# Designing a minibinder for a Campylobacter coli aldo/keto reductase

The target is an aldo/keto reductase from Campylobacter coli, possibly just one domain of it. The site lies near the start of its chain, where a short strand leads through a loop into a helix.

Target sequence: MDLLLIHEPYENSLQIYDAMQEAFENKLIKSLGVSNFNENLLFDFIQKVTIKPVINQCETHLLYQQKSLHKALQKHDIFLQSWSPFIANKNKIFNHPLLLCMAKKYSKTPAQIILNFLYKLGILLIPKSSNLQIFDFELEDEDTQKLIYLDQNKSFFGWYD

Starting minibinder, 66 residues: MRRYHKDAIKMGIIYSVYDPKTDEYVITLEIIFKSGAPPVYESVRVGADPESTYKGLAKFLKEVIV

Computed backbone of the complex, before any changes:
Amino acid sequence: MDLLLIHEPYENSLQIYDAMQEAFENKLIKSLGVSNFNENLLFDFIQKVTIKPVINQCETHLLYQQKSLHKALQKHDIFLQSWSPFIANKNKIFNHPLLLCMAKKYSKTPAQIILNFLYKLGILLIPKSSNLQIFDFELEDEDTQKLIYLDQNKSFFGWYD
Amino acid sequence: MRRYHKDAIKMGIIYSVYDPKTDEYVITLEIIFKSGAPPVYESVRVGADPESTYKGLAKFLKEVIV
């Protein structure tokens, strides 16, 4: 099995991860990951585990780019993996004027622009995204900066609410 | 209990819920098939103390994954 994730920072996450580490040592699992750990929870967690997680999967999209968390993860050689890159259509992000302009410029869809952007930042996508023709073009640095500026640094899902 | 081949699946721990009546956690695995078949869910009850949680889940993972 390539990856086992803890989907949330449960109160008993360390004990759960101890069981996951045993399964890794027994070669049942090739990689271990976590999800929805903020910077403080992540830092405390990695000090207490033997096998560092390879991924932290978090809400990551144009309006919540996780800049601080991503930098912290990179420092510890842990990948940020995006969930809900399109905000589950809650914000009509595909109608954003900047995305419509870039979609025309690159002959792509708004979805392809978003996924290419996240990839360019070094953010992992879900595996099914590889079938969407998102790697056959490259955003110009100026366009990348425009998209970086769209970050609102605010969760849209109220994950723990 | 069903057993799943390690090369055919991905897995996530999607719930850990405390049961105050029994002093246990109910831990739920989501099993995702590489084939694209619908996900399957498996649950285990483990004692809430740290050793029981660790040992119970470690045993369950060995039973579920082949």
């Amino acid at each position: 099995m390539d990856l086992l994730l803890i989907h949330e920072p449960y109160e008993n996450s360390l004990q759960i991860y101890d069981a996951m580490q045993e399964a890794f040592e027994n070669k049942l699992i090739k990689s271990l990951g976590v999800s929805n750990f903020n910077e403080n929870l992540l830092f405390d967690f990695i000090q207490k585990v033997t096998i560092k997680p390879v991924i932290n999967q978090c809400e990551t999209h144009l309006l919540y780019q996780q800049k601080s968390l991503h930098k912290a993860l990179q420092k510890h050689d842990i990948f940020l993996q995006s969930w809900s890159p399109f905000i589950a259509n809650k914000n009509k992000i595909f109608n954003h004027p900047l995305l419509l302009c870039m979609a025309k410029k690159y002959s792509k869809t708004p979805a392809q622009i978003i996924l290419n952007f996240l990839y360019k930042l070094g953010i992992l996508l879900i595996p099914k995204s590889s079938n969407l023709q998102i790697f056959d073009f490259e955003l110009e640095d100026e366009d990348t900066q425009k998209l970086i500026y769209l970050d609102q640094n605010k969760s849209f899902f109220g994950w723990y609410d | 209990m069903r057993r799943y081949h390690k090369d055919a699946i991905k897995m996530g721990i999607i719930y850990s819920v405390y049961d105050p009546k029994t002093d246990e956690y109910v831990i739920t695995l989501e099993i995702i098939f590489k084939s694209g078949a619908p996900p399957v869910y498996e649950s285990v009850r483990v004692g809430a103390d740290p050793e029981s949680t660790y040992k119970g889940l470690a045993k369950f993972l060995k039973e579920v994954i082949v």

Every structure and outcome here comes from computation, not measurement. All swaps are in the binder, and each candidate is built from and compared with the running best, initially the starting design.

## 1. Positions 14, 34 and 54

What happens on changing isoleucine 14 to lysine, lysine 34 to arginine and tyrosine 54 to aspartate?

Predicted affinity decreases sharply. Tyr54 lies against the target's Asp18, Ala19 and Glu22, hydrogen-bonding to Glu22. Aspartate puts a negative charge near both acids, which probably repel it. Position 34 also loses its salt bridge to target Asp2, so the blame may be shared.

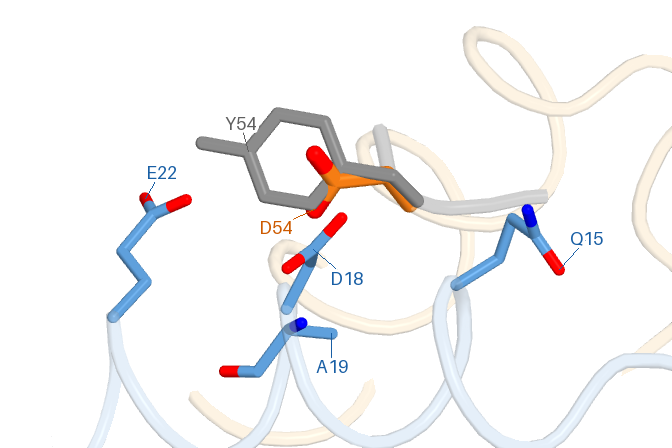
Tyrosine 54 (old, gray) to aspartate (new, orange), with target residues Asp18, Ala19 and Glu22 in blue. Dashes in these pictures mark polar contacts in a single prediction; only those that persist from model to model count as bonds in the text.

## 2. Position 62

How does lysine 62 to arginine fare?

It is predicted to be harmless, but no better. Either positive side chain reaches from the binder's second helix to form a salt bridge with target Glu22. Lysine stays.

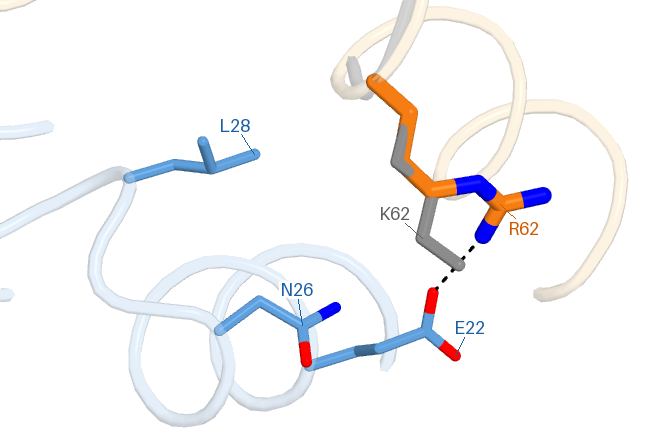
Lysine 62 to arginine, with target Glu22, Asn26 and Leu28.

## 3. Position 9

What does isoleucine 9 to tyrosine do?

Predicted affinity is essentially unchanged. This loop residue trades packing against target Met1 for backbone hydrogen bonds with Asp2 and Leu3, apparently an even exchange. The swap is not kept.

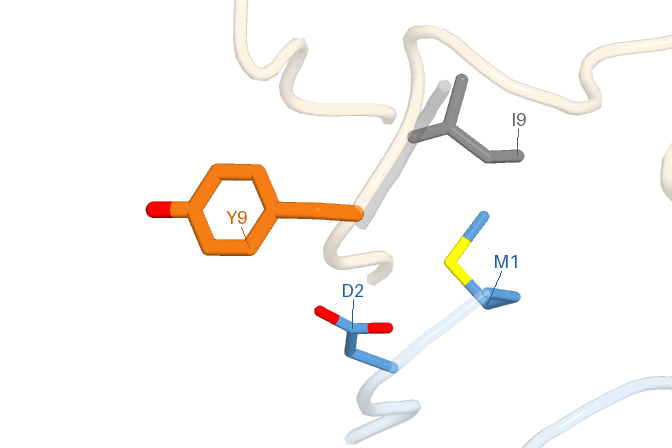
Isoleucine 9 to tyrosine, with target Met1 and Asp2.

## 4. Positions 10, 25 and 65

What follows from lysine 10 to tyrosine, tyrosine 25 to phenylalanine and isoleucine 65 to serine?

The candidate comes out behind in the prediction. Tyr10 gains packing against target Leu3, while positions 25 and 65 still touch target Asn12 and Leu28, respectively. These contacts do not explain the decline.

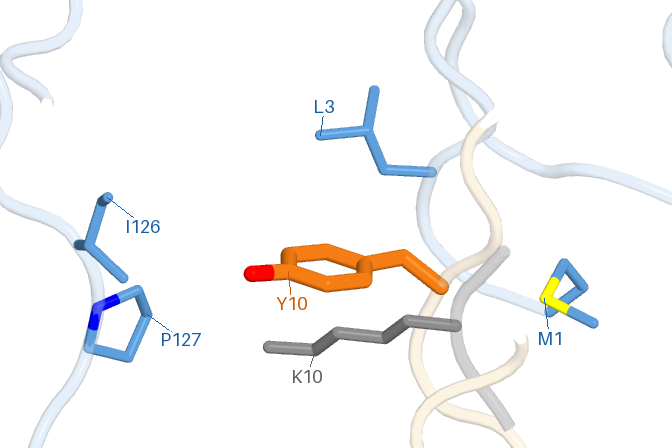
Lysine 10 to tyrosine, with target Met1, Leu3 and Pro127.

## 5. Positions 9, 12 and 65

How about isoleucine 9 to asparagine, glycine 12 to tyrosine and isoleucine 65 to threonine?

Predicted affinity increases, and this becomes the running best. Asn9 exchanges packing against target Met1 for a backbone hydrogen bond to Asp2, and Thr65 only grazes target Leu28. Where Gly12 made little contact, Tyr12 rests against target Met1 and Leu4 and pairs its backbone with Leu3 and Leu5.

The pose shifts too: binder residues 12 and 14 replace 11 and 13 as backbone partners of target Leu5. This new strand alignment may explain the gain, but no single swap can claim it.

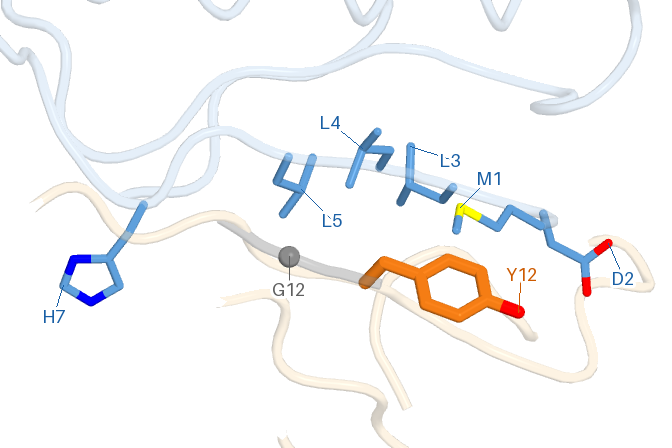
Glycine 12 to tyrosine, with target Met1, Leu3, Leu4 and Leu5.

## 6. Positions 12, 62 and 64

Where do tyrosine 12 to glutamine, lysine 62 to glutamate and valine 64 to alanine lead?

They are predicted to be very harmful. The pose moves, and Gln12 touches target Leu5 and His7 but loses the backbone bonds to Leu3 and Leu5. Glu62 still touches target Leu28, though its charge probably suits nearby Glu22 poorly. Position 64 has no steady contact either way.

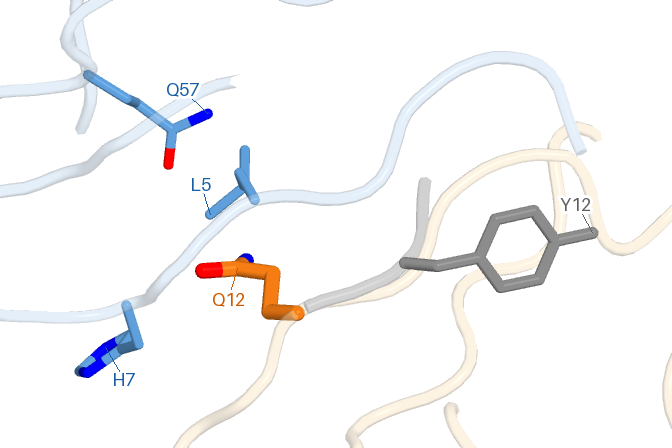
Tyrosine 12 to glutamine, with target Leu5, His7 and Gln57 and the old binder laid onto the new pose.

## 7. Positions 7, 14 and 16

What comes of aspartate 7 to glutamate, isoleucine 14 to valine and serine 16 to glutamate?

The candidate falls far behind in the prediction. Val14 preserves the strand pairing but, being shorter, no longer reaches target Met20. Glu16 packs against target Asn12 and Ile16 but loses serine's hydrogen bond to Asn12. Either loss could matter, while position 7 hardly participates.

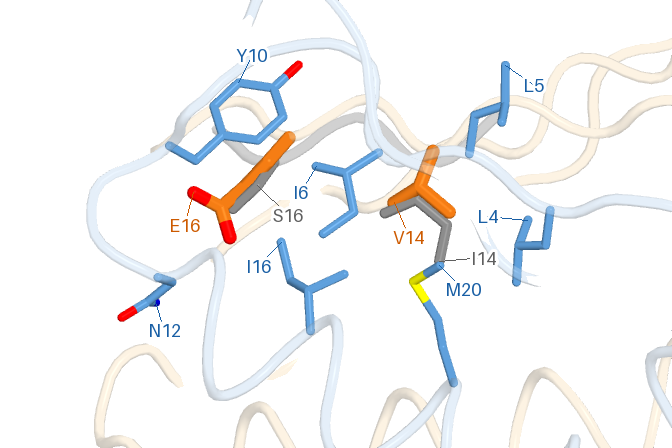
Isoleucine 14 to valine and serine 16 to glutamate, with target Leu4, Tyr10, Asn12, Ile16 and Met20.

## 8. Positions 1, 2 and 5

What is the effect of methionine 1 to tyrosine, arginine 2 to tyrosine and histidine 5 to isoleucine?

Predicted affinity decreases greatly. None of the original residues steadily touches the target. Tyr2 now reaches target Pro127 and Lys128, but the pose shifts and binder Tyr12 loses target Met1. The new contact may come at the expense of the main interface.

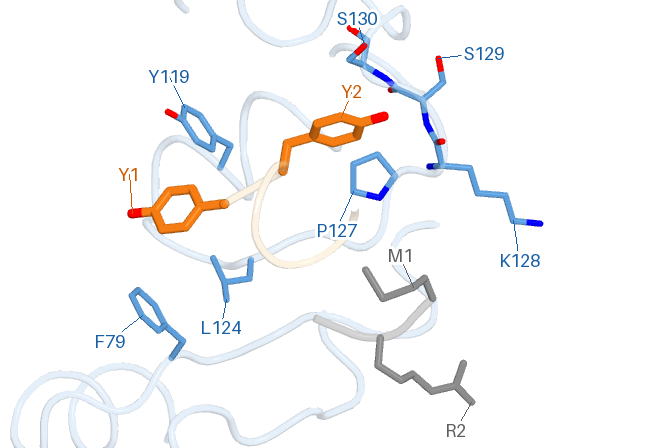
Arginine 2 and methionine 1 to tyrosine, with target Pro127 and Lys128 and the old binder laid onto the new pose.

## 9. Positions 5, 27 and 29

How do histidine 5 to asparagine, isoleucine 27 to valine and leucine 29 to isoleucine perform?

The set is predicted to be harmful. Position 5 stays clear of the target, position 27 loses its faint contact with target Asn12 and Ile16, and position 29 still brushes Leu4. Binder Leu57 also loses target Ala19, so the second-strand swaps may act indirectly, through the binder's own packing.

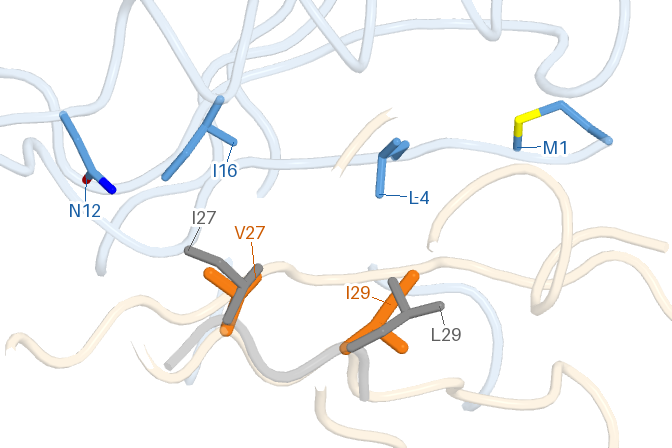
Leucine 29 to isoleucine and isoleucine 27 to valine, with target Leu4, Asn12 and Ile16.

## 10. Positions 2, 12 and 15

What about arginine 2 to glutamine, tyrosine 12 to glycine and tyrosine 15 to proline?

Predicted affinity decreases. Position 2 remains uninvolved. Gly12 keeps the backbone bonds but gives up packing against target Met1 and Leu4. Pro15 still touches target His7, although proline lacks a backbone NH and often distorts strands. This candidate alone cannot separate the effects.

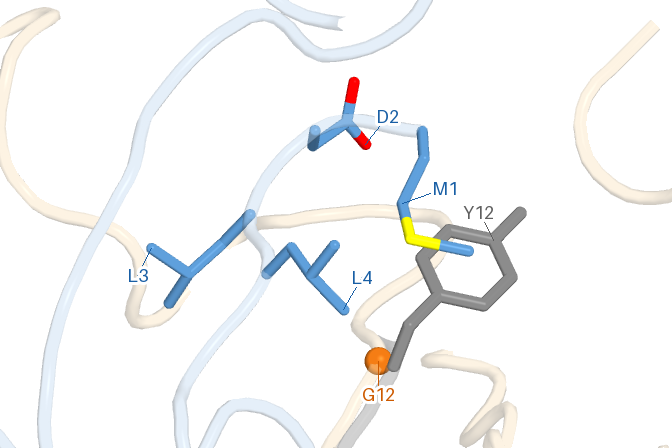
Tyrosine 12 to glycine, with target Met1, Asp2, Leu3 and Leu4.

## 11. Positions 3, 27 and 58

What results from arginine 3 to glutamate, isoleucine 27 to aspartate and alanine 58 to aspartate?

The prediction puts this far behind, with no reliable placement of the binder. Beforehand, Arg3 has no steady contact, Ile27 skims target Ile16 and Ala58 sits against target Ala19. Burying acids at the latter two nonpolar spots is plausibly costly.

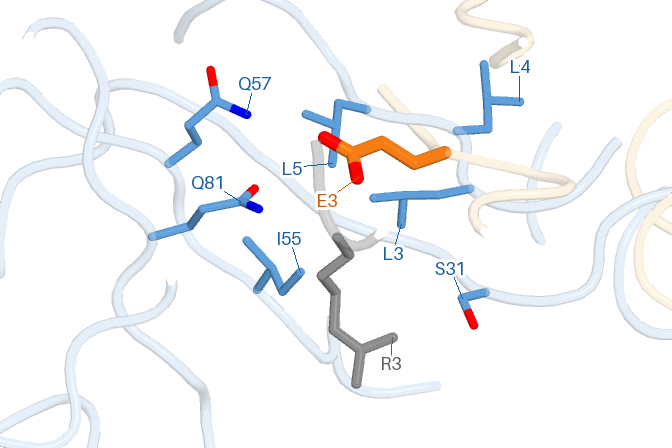
Arginine 3 to glutamate, laid onto the earlier design's pose, with target Leu3, Leu5 and Gln57.

## 12. Positions 50, 61 and 65

How does the binder respond to proline 50 to glycine, leucine 61 to glutamate and threonine 65 to alanine?

Predicted affinity decreases steeply, and the binding pose becomes uncertain. In the running best, Leu61 nestles among target Leu4, Ala19, Met20 and Ala23, a greasy patch likely to disfavor glutamate. Removing Pro50, which touches target Gln15, may contribute, whereas Thr65 has little contact to lose.

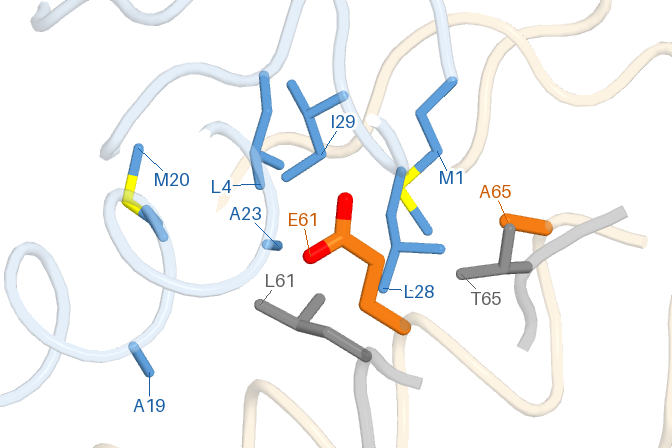
Leucine 61 to glutamate and threonine 65 to alanine, laid onto the earlier design's pose, with target Leu4, Ala19, Met20, Ala23 and Leu28.

## 13. Position 12

What does tyrosine 12 to glycine do alone?

It is predicted to be helpful and gives a new running best. The backbone bonds to target Leu3 and Leu5 survive without the ring's packing against Met1 and Leu4, and glycine may let the strands fit more comfortably. Candidate 10's decline therefore probably comes from its other swaps, and candidate 5's gain does not need tyrosine.

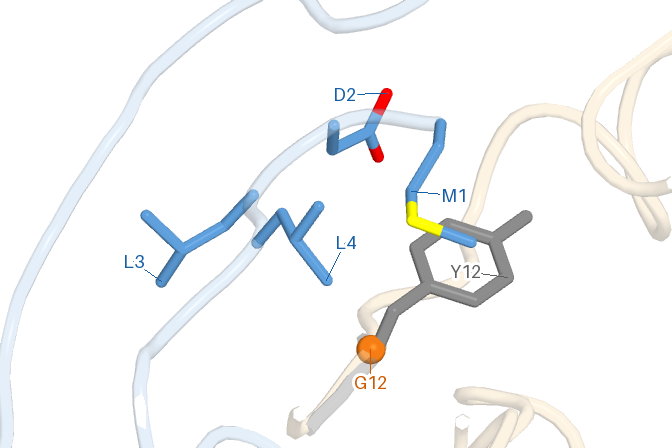
Tyrosine 12 to glycine, with target Met1, Asp2, Leu3 and Leu4.

## 14. Positions 9, 53 and 61

What happens with asparagine 9 to arginine, threonine 53 to serine and leucine 61 to threonine?

They are predicted to be severely harmful, leaving no trustworthy pose. Beforehand, Asn9 only brushes target Asp2 and Thr53 rests against target Gln15. The likeliest cause, though not isolated, is Thr61, shorter and more polar than the leucine filling the target's hydrophobic patch.

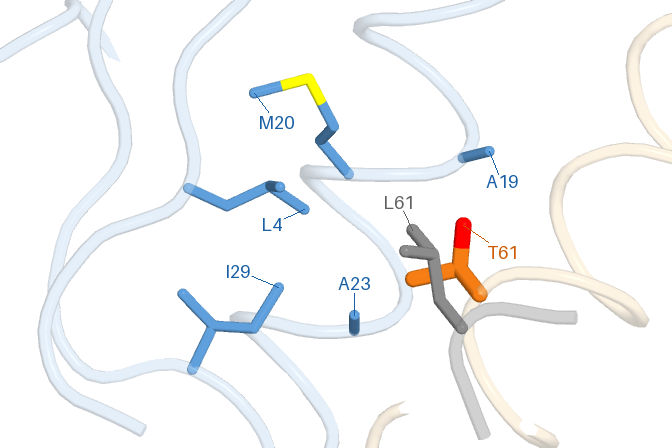
Leucine 61 to threonine, with target Leu4, Ala19, Met20 and Ala23.

## 15. Position 12

How does glycine 12 to serine compare?

It comes out far behind in the prediction. Ser12 loses the backbone bonds to target Leu3 and Leu5, and binder Met11 pairs with Leu3 instead, suggesting the strand has slipped. Size alone cannot explain this, since tyrosine holds the pairing. Perhaps tyrosine offsets its bulk through hydrophobic packing that serine and glutamine cannot match.

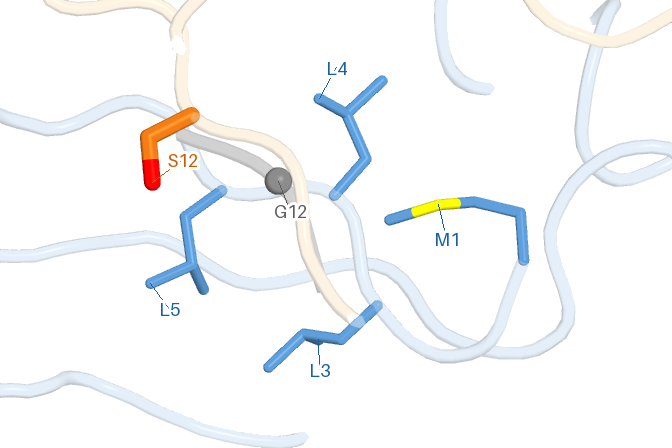
Glycine 12 to serine, with target Met1, Leu3, Leu4 and Leu5.

## 16. Position 15

What does tyrosine 15 to arginine bring?

Predicted affinity decreases. Packing against target His7 gives way to a backbone hydrogen bond to target Tyr10, and binder Gly12 loses its bond to target Leu3. Tyrosine may help hold the strand in line.

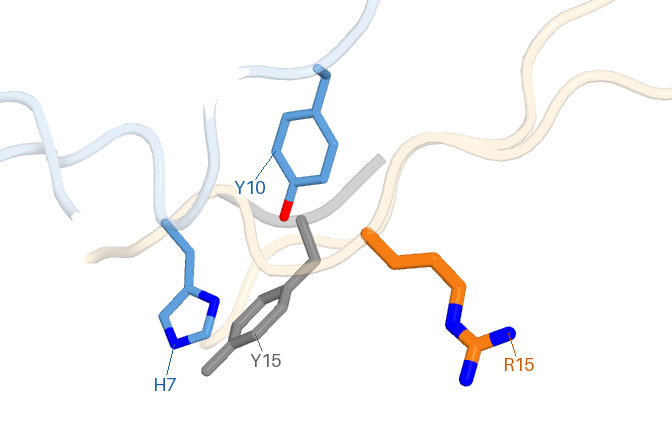
Tyrosine 15 to arginine, with target His7 and Tyr10.

## The best design

Candidate 13 is the overall best, far ahead of the start in the prediction and with a confidently modelled interface. With glycine restored at 12, it carries only isoleucine 9 to asparagine and isoleucine 65 to threonine, whose separate contributions are unknown.

Final sequence: MRRYHKDANKMGIIYSVYDPKTDEYVITLEIIFKSGAPPVYESVRVGADPESTYKGLAKFLKEVTV

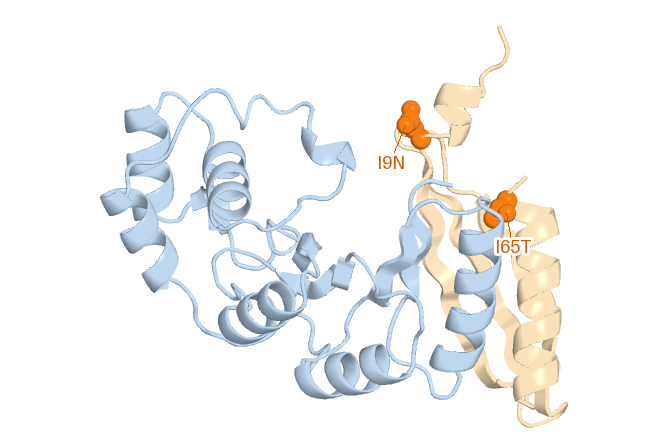
The final complex, with the target pale blue, the binder pale orange and the side chains that differ from the start as orange spheres.

## What this target wants

The predictions favor a binder strand paired with the target's, with backbone bonds from Lys10 to target Asp2, Gly12 to Leu3 and Leu5, and Ile14 to Leu5 and His7. Single swaps support glycine at 12 and tyrosine over arginine at 15. Combined swaps suggest keeping a full-sized hydrophobic residue at 14 and a small hydrogen-bonding one at 16, facing target Asn12.

Along the binder's second helix, the favored designs have nonpolar Leu57, Ala58 and Leu61 around target Ala19, with Tyr54 and a positive residue at 62 engaging target Glu22. The predictions argue against serine at 12 and, less directly, against polar residues at 61, acids at 54, 58 or 62, and contacts gained at the cost of the strand pairing.